Designing a helical minibinder against a PF06133 family protein

This site mixes aromatic and aliphatic side chains with charged and polar ones along exposed helices, so a binder has to cover greasy surface while accommodating groups that like water. The target is a PF06133 family protein from Eubacteriales, and the binder has 84 residues. All structures and outcomes here are computed predictions, with nothing measured at the bench.

Target sequence: MDVIEMARQLGKEIQKDERYLDFQKARKESEENEELQKMIADFNLKRIAISQEGGKADRDEDKMQQLNEELREAYDSVMNHPAMMDFNLAKEDMDMMLQRVSAIINASADGEDPDLADYQAGGCGAGGCSGCSGCH

Starting binder: MSEERYEELRRRMLAAAEAGEILSPEEVEELVREAKEDSFLLKYAEAVLIAMMERLQREGGSPEKRESHRIALEALNRIDELMF

Predicted complex (target, then binder):
């Protein structure tokens, strides 16, 4: 099988993978969650307000302090929302899969053994495996 | 990235966010670069920048602190494009 054709088959398998499907589901649920989207919009409005006030020659320092405190509160609210937490977890799983695939491809292109190449986040990283004879 | 490097970065970012650490411009650029290398770090990098911005505003008023706040806000904007 041609290398390009194999890459196309890999793409098709990625789209069938549970990690991809779970990510797509979590993303859709996050986008459809009206409460979460309003909270994200509020966070974005706080960022814009800080930029606008901070750019004024006569900026109001009490207003700046209040906006920065509100930004932190808005950020915490978004990140603690259950739909955002589910989205972030699913994103991490899918991103880990893609990084593992990329590591195998890159190691192979460098002349390394594809069966020994792997990327791991939060665990033994690429090239960092203790006792792995093929790790560099 | 190695497990040891990931945990070191995560611990450092969490500590910086809790303390409201004020990063130099060079340290801000490094933070953004590290967060782009591993999506697991994006949320920690954002927390660092938000805490830094809040502290800079609380302490006020020098041109240096205003510039540091602007730098952190620009970095936050770059990271937020990746998260939301």
């Amino acid at each position: 099988m041609d290398v390009i054709e194999m890459a196309r088959q890999l793409g098709k398998e990625i789209q069938k993978d549970e990690r991809y499907l779970d990510f797509q589901k979590a993303r859709k649920e996050s986008e459809e969650n009206e409460e979460l989207q309003k909270m994200i919009a509020d966070f974005n409005l706080k960022r814009i307000a800080i930029s606008q006030e901070g750019g004024k020659a006569d900026r109001d320092e009490d207003k700046m302090q209040q906006l920065n405190e509100e930004l932190r509160e808005a950020y915490d609210s978004v990140m603690n929302h259950p739909a955002m937490m589910d989205f972030n977890l699913a994103k991490e799983d899918m991103d880990m899969m893609l990084q593992r695939v990329s590591a195998i491809i890159n190691a192979s292109a460098d002349g390394e053994d594809p069966d020994l190449a792997d990327y791991q986040a939060g665990g033994c990283g690429a090239g960092g495996c203790s006792g792995c004879s093929g790790c560099h | 990235m190695s497990e040891e490097r990931y945990e070191e970065l995560r611990r450092r970012m969490l500590a910086a966010a809790e303390a409201g650490e004020i990063l130099s411009p060079e340290e801000v650029e490094e933070l953004v670069r590290e967060a782009k290398e591993d999506s697991f770090l994006l949320k920690y990098a954002e927390a660092v920048l938000i805490a830094m911005m809040e502290r800079l505003q609380r302490e006020g008023g020098s041109p240096e602190k205003r510039e540091s706040h602007r730098i952190a806000l620009e970095a936050l904007n770059r990271i937020d494009e990746l998260m939301f």

Mutations are always in the binder. Each variant is built on the running best, initially the starting binder, and compared with it.

1. Ile50Arg replaces a helix 3 residue that lies against target Phe43, Leu71, Arg72 and Tyr75. Predicted binding is far weaker, and no reliable pose emerges. A charge probably fits badly in this largely nonpolar patch, especially beside another arginine.

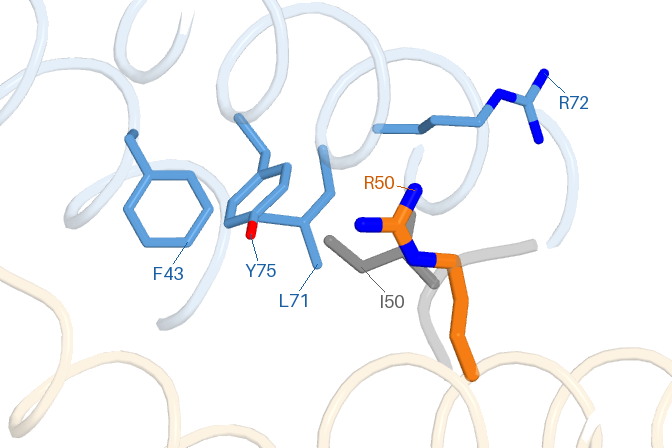
Ile50Arg, with the old side chain gray, the new one orange, and target Phe43, Leu71, Arg72 and Tyr75 blue. Here and below, any dashes link polar atoms that lie close in one sampled model; only those that persist from model to model count as bonds in the text.

2. Arg66Glu reverses a helix 4 charge that pairs with target Glu61 but sits close to target Arg59. The modelled interaction hardly changes. Glutamate touches the arginine and now has Glu61 as a like-charged neighbour, so one repulsion seems to replace another.

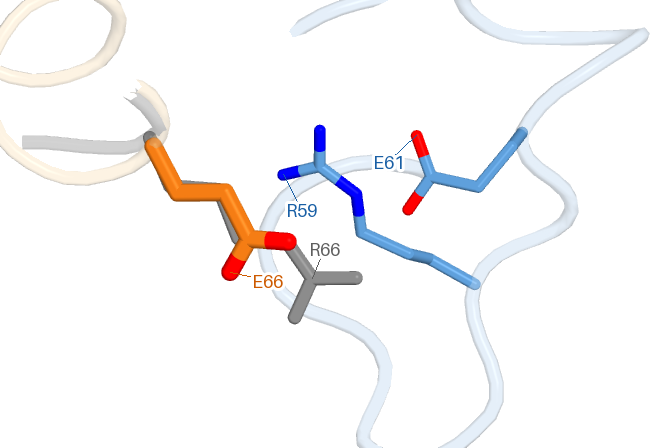
Arg66Glu beside target Arg59 and Glu61.

3. Glu54Lys alters a helix 3 residue that touches target Glu69 and forms a salt bridge with target Arg72. Predicted binding stays about level. Lysine rests against both, and their opposite charges may explain why either sign is tolerated.

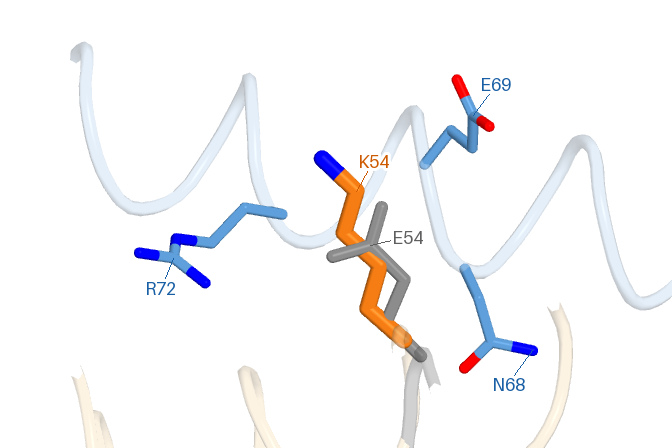
Glu54Lys with target Asn68, Glu69 and Arg72.

4. Leu73Val shortens a helix 4 side chain contacting target Ile50 and Ser51. This is expected to hurt, and the binder can no longer be placed with confidence. Valine's shorter reach and lower helix propensity are both plausible causes.

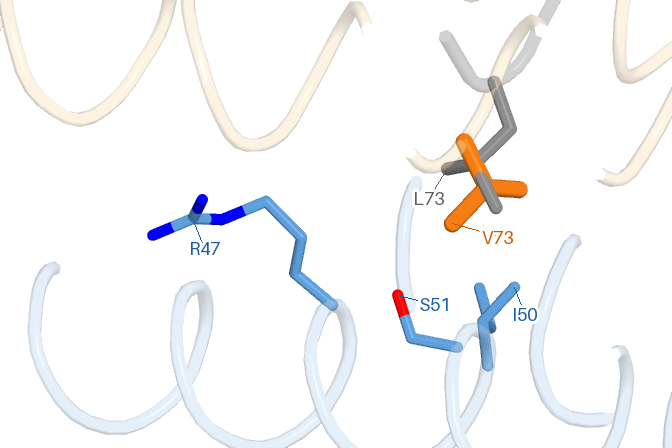
Leu73Val near target Arg47, Ile50 and Ser51.

5. Gln57Ala trims a helix 3 residue that hydrogen-bonds to target Arg59 and Glu61 and touches target Met64, Gln65 and Asn68. The mutation is predicted to improve binding and enters the running best. Alanine keeps only the Asn68 contact, so the contacts don't explain the gain, though its preference for helices may contribute.

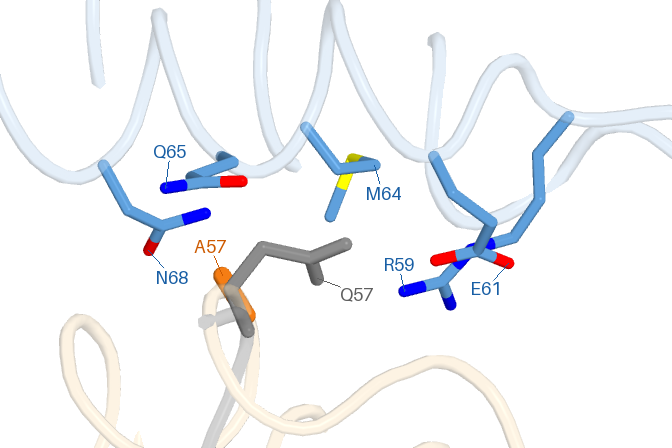
Gln57Ala among target Arg59, Glu61, Met64, Gln65 and Asn68.

6. Arg66Gln removes the charge next to target Arg59 and Glu61. No real change is predicted. Glutamine still touches the former and hydrogen-bonds to the latter, so losing a repulsion perhaps offsets losing the salt bridge.

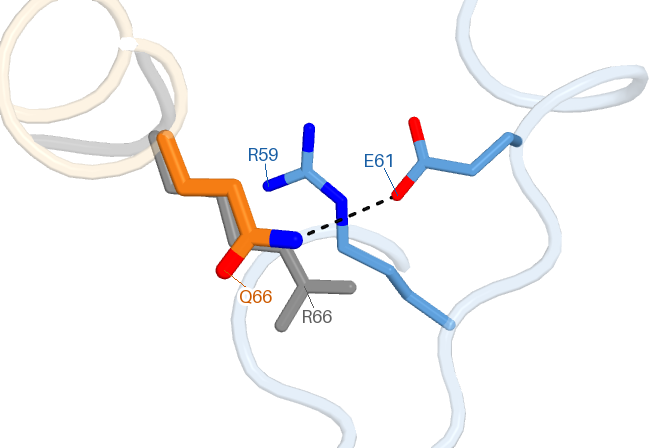
Arg66Gln next to target Arg59 and Glu61.

7. Ala47Phe enlarges a helix 3 residue that only grazes target Tyr75. The modelled complex is about as stable as before. The ring packs against that tyrosine while binder Phe40 loses contact with target Met96, possibly cancelling any benefit.

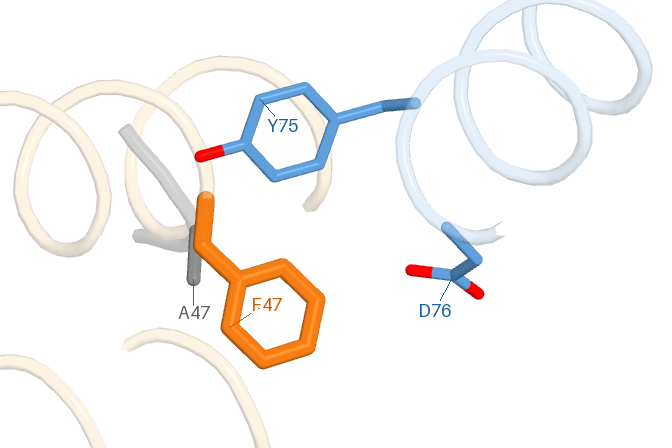
Ala47Phe with target Tyr75 and Asp76.

8. Lys43Arg and Met53Asn come together in helix 3. The lysine forms a salt bridge with target Glu92, touches target Met79 and makes a backbone hydrogen bond with target Tyr75; the methionine meets target Ile50. The pair is predicted to destabilize the complex severely, leaving no trustworthy pose. A bulkier charged group, a lost nonpolar contact or both could be responsible.

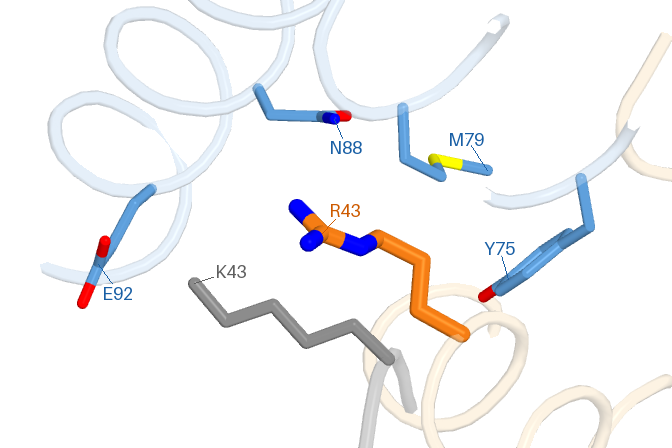
Lys43Arg amid target Tyr75, Met79, Asn88 and Glu92.

9. Asp38Thr changes a loop residue skimming target Gln99 and Tyr119, while Asn77Leu replaces a helix 4 residue hydrogen-bonded to target Arg47. Together they leave predicted binding much the same. Threonine stays peripheral and leucine leans on Arg47, which suggests an even trade of hydrogen bonding for packing.

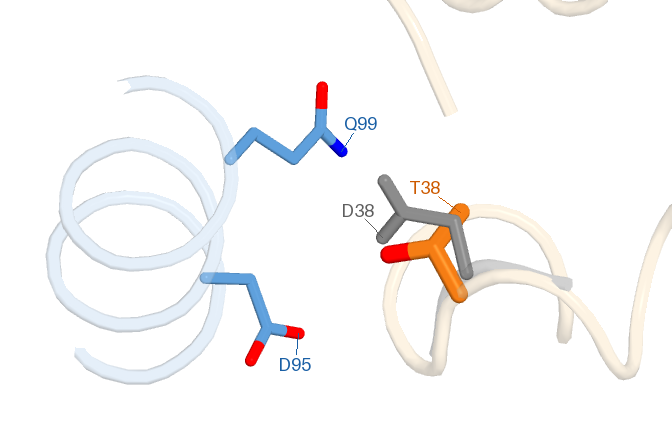
Asp38Thr near target Asp95 and Gln99, with the old binder laid onto the new pose.

10. His69Tyr puts a larger ring in helix 4, where histidine touches and hydrogen-bonds to target Asn68. The modelled interaction gets much weaker. Tyrosine keeps those contacts and adds target Ile50 and Met64, but binder Phe40, Met53 and Glu54 lose their packing with target Met96, Ile50 and Glu69, respectively. The extra bulk may disturb how helix 3 sits.

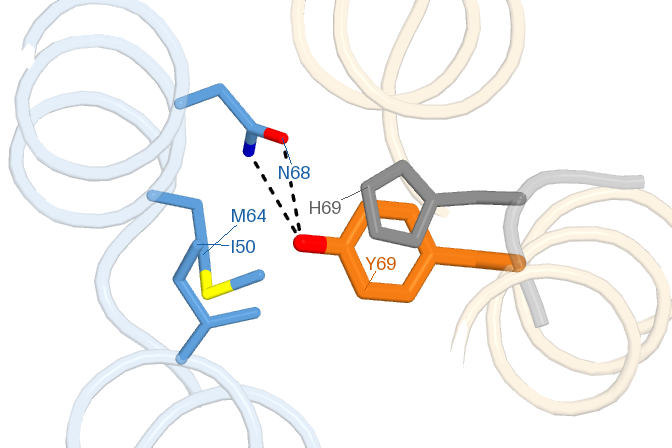
His69Tyr with target Ile50, Met64 and Asn68.

11. Asp80Val removes a helix 4 carboxylate that forms a salt bridge with target Arg47. Predicted binding is stronger, making this the running best. Valine contacts both Arg47 and target Phe43, and binder Met53 reaches target Leu71. Covering the aromatic ring and the arginine's carbon chain apparently outweighs the ion pair.

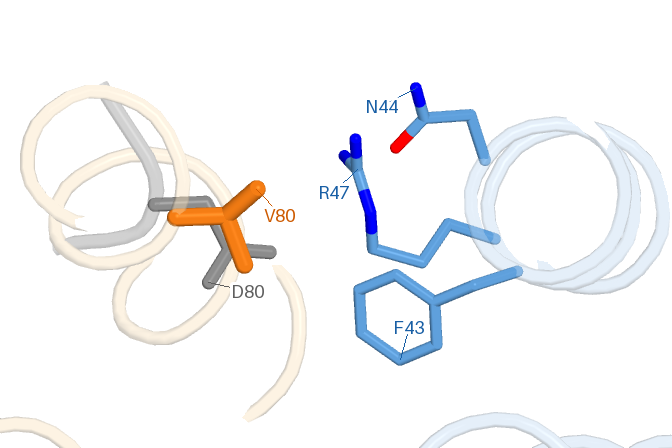
Asp80Val beside target Phe43, Asn44 and Arg47.

12. Ile50Phe swaps in an aromatic ring where isoleucine now contacts target Phe43, Arg72 and Tyr75. It is predicted to impair binding. The pose shifts, the ring meets target Leu71 instead of Phe43, and binder Lys43 loses its hold on target Tyr75 and Met79. Taken with the arginine variant, this suggests that shape matters here as well as hydrophobicity.

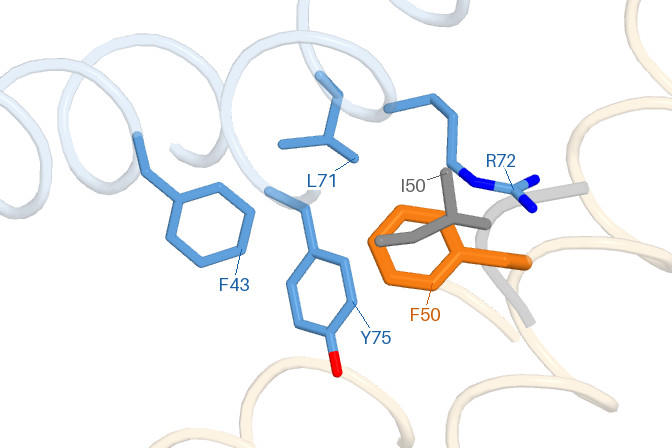
Ile50Phe against target Leu71, Arg72 and Tyr75.

13. Phe40Arg replaces a ring near the start of helix 3 that rests on target Glu92. This is expected to help and is carried forward. Arginine lies along target Glu92 and Met96. A positive charge likely suits the acidic surroundings, although no salt bridge is modelled.

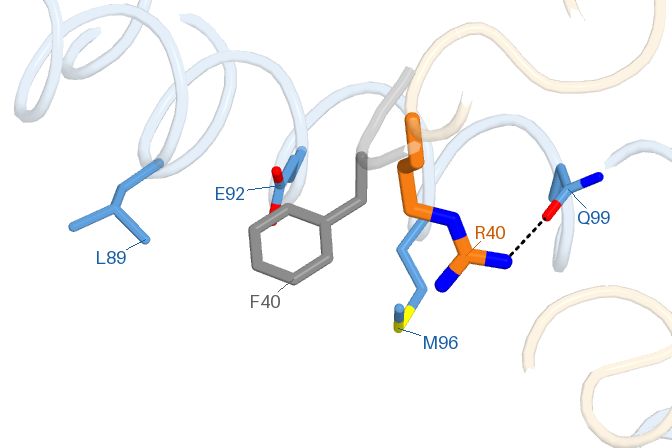
Phe40Arg with target Leu89, Glu92, Met96 and Gln99.

14. Lys43Tyr changes the residue that engages target Tyr75, Met79 and Glu92. Predicted binding is weaker. Tyrosine preserves the backbone hydrogen bond and the methionine contact, which leaves the missing salt bridge to Glu92 as the likely cost.

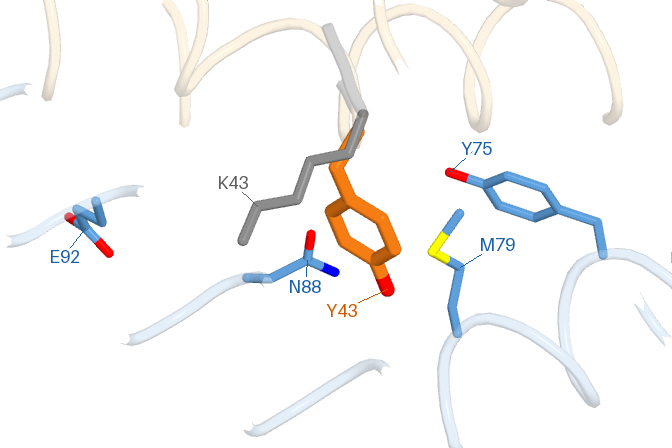
Lys43Tyr among target Tyr75, Met79, Asn88 and Glu92.

15. Ser24Thr adds a methyl group to a loop residue with no persistent target contact. The prediction is essentially unchanged, presumably because threonine also stays clear of the interface.

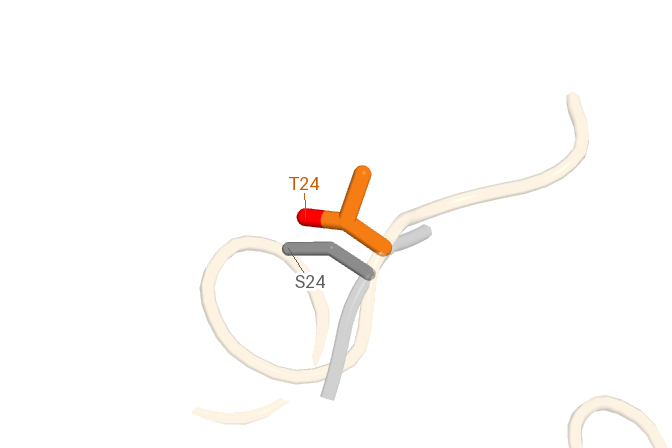
Ser24Thr, with no target residue close enough to draw.

16. Asp38His revisits the loop position that brushes target Gln99. It is expected neither to help nor to hurt. Histidine makes the same glancing contact, so this side chain probably matters little.

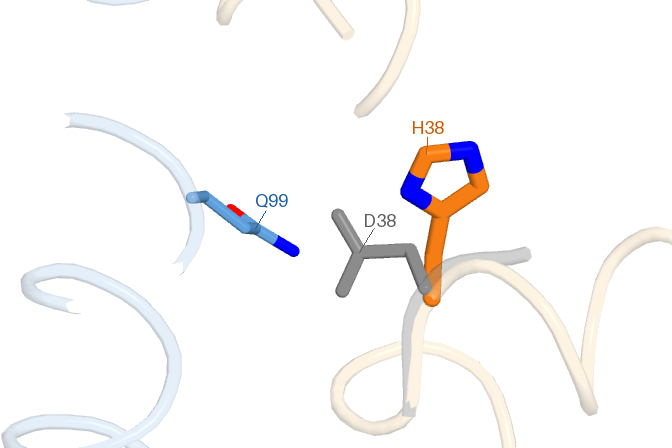
Asp38His near target Gln99.

17. Asn77Asp puts a charge on the residue hydrogen-bonded to target Arg47. The modelled interaction holds steady. A salt bridge forms with that arginine, and binder Leu73 touches target Ile50. The cost of stripping water from the charges may absorb any gain.

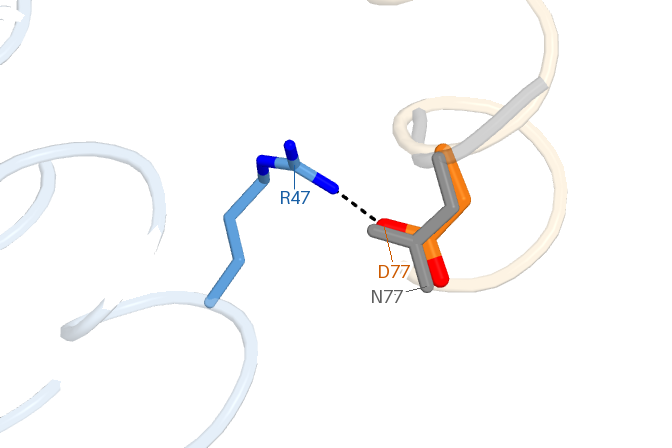
Asn77Asp beside target Arg47.

18. Ser39Pro and Glu46Met both alter helix 3, where the serine hydrogen-bonds to target Asp95 and the glutamate touches and hydrogen-bonds to target Tyr75. The pair is predicted to stabilize the complex, and both join the running best. Proline contacts target Asp95, Met96 and Gln99, methionine spans target Phe43 and Tyr75, and binder Lys36 gains a backbone hydrogen bond with Gln99. Proline often fits at a helix start and methionine suits aromatic neighbours, but neither can be credited alone.

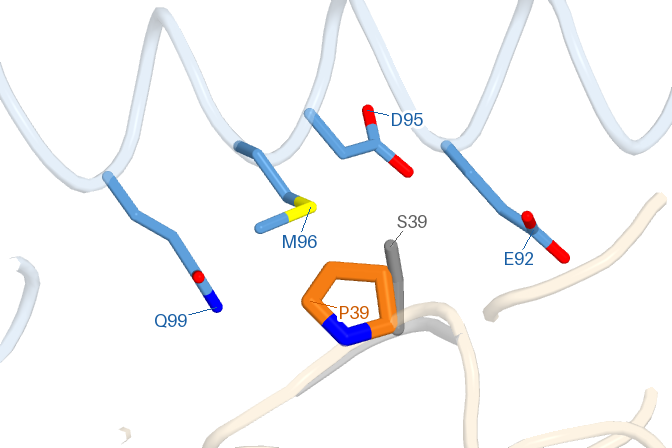
Ser39Pro with target Glu92, Asp95, Met96 and Gln99, the old binder overlaid on the new pose.

19. Gly60Tyr adds a large side chain at a loop position that scarcely reaches target Glu61. Predicted binding is about the same, so the running best stands. Tyrosine settles against target Arg59 and Met64, but binder Arg66 loses its salt bridge to Glu61, perhaps balancing the added packing.

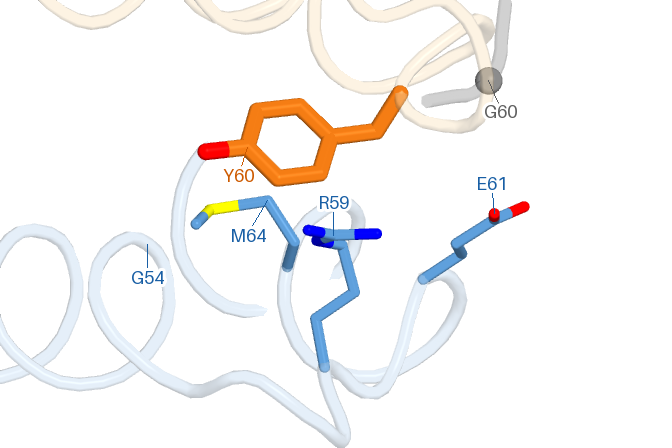
Gly60Tyr near target Gly54, Arg59, Glu61 and Met64.

The best design overall is variant 18, which carries Ser39Pro, Phe40Arg, Glu46Met, Gln57Ala and Asp80Val. Its predicted binding is far stronger than the starting binder's, and its interface is modelled with confidence.

Final binder: MSEERYEELRRRMLAAAEAGEILSPEEVEELVREAKEDPRLLKYAMAVLIAMMERLAREGGSPEKRESHRIALEALNRIVELMF

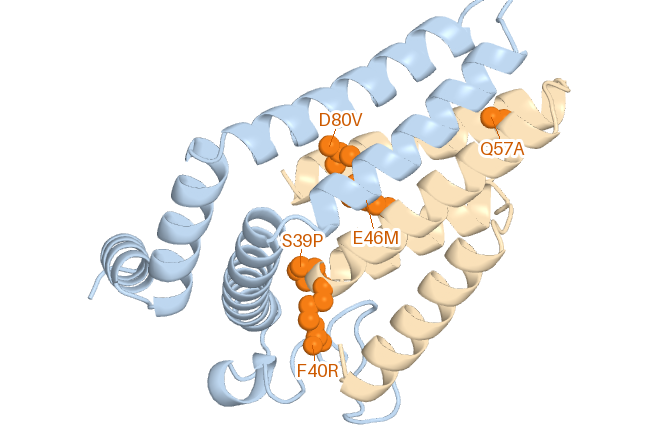
The final complex, with the target pale blue, the binder pale orange and side chains that differ from the start as orange spheres.

For this target, the predictions favor a nonpolar face on binder helices 3 and 4, centred on target Phe43 and Tyr75. Binder Met46, Ile50, Val80 and Phe84 cover that area, while binder Met53, Leu73, Leu76 and Met83 extend the packing. Fit appears to matter: isoleucine is preferred to phenylalanine or arginine at position 50, leucine to valine at 73, and valine to aspartate at 80.

Around that core, the predictions favor positive side chains facing target Glu92, namely binder Arg40 and Lys43. Near target Asn68, they prefer a small alanine at binder position 57 and histidine over tyrosine at 69. Proline at 39 and methionine at 46 are supported only as a pair, just as Lys43Arg and Met53Asn are disfavored only as a pair.

Binder positions 24, 38, 47, 54, 60, 66 and 77 tolerate the substitutions tried, with no predicted gain. The models argue against putting charge or extra bulk at the centre of the nonpolar patch, and against choosing a side chain simply because it adds contacts or a salt bridge.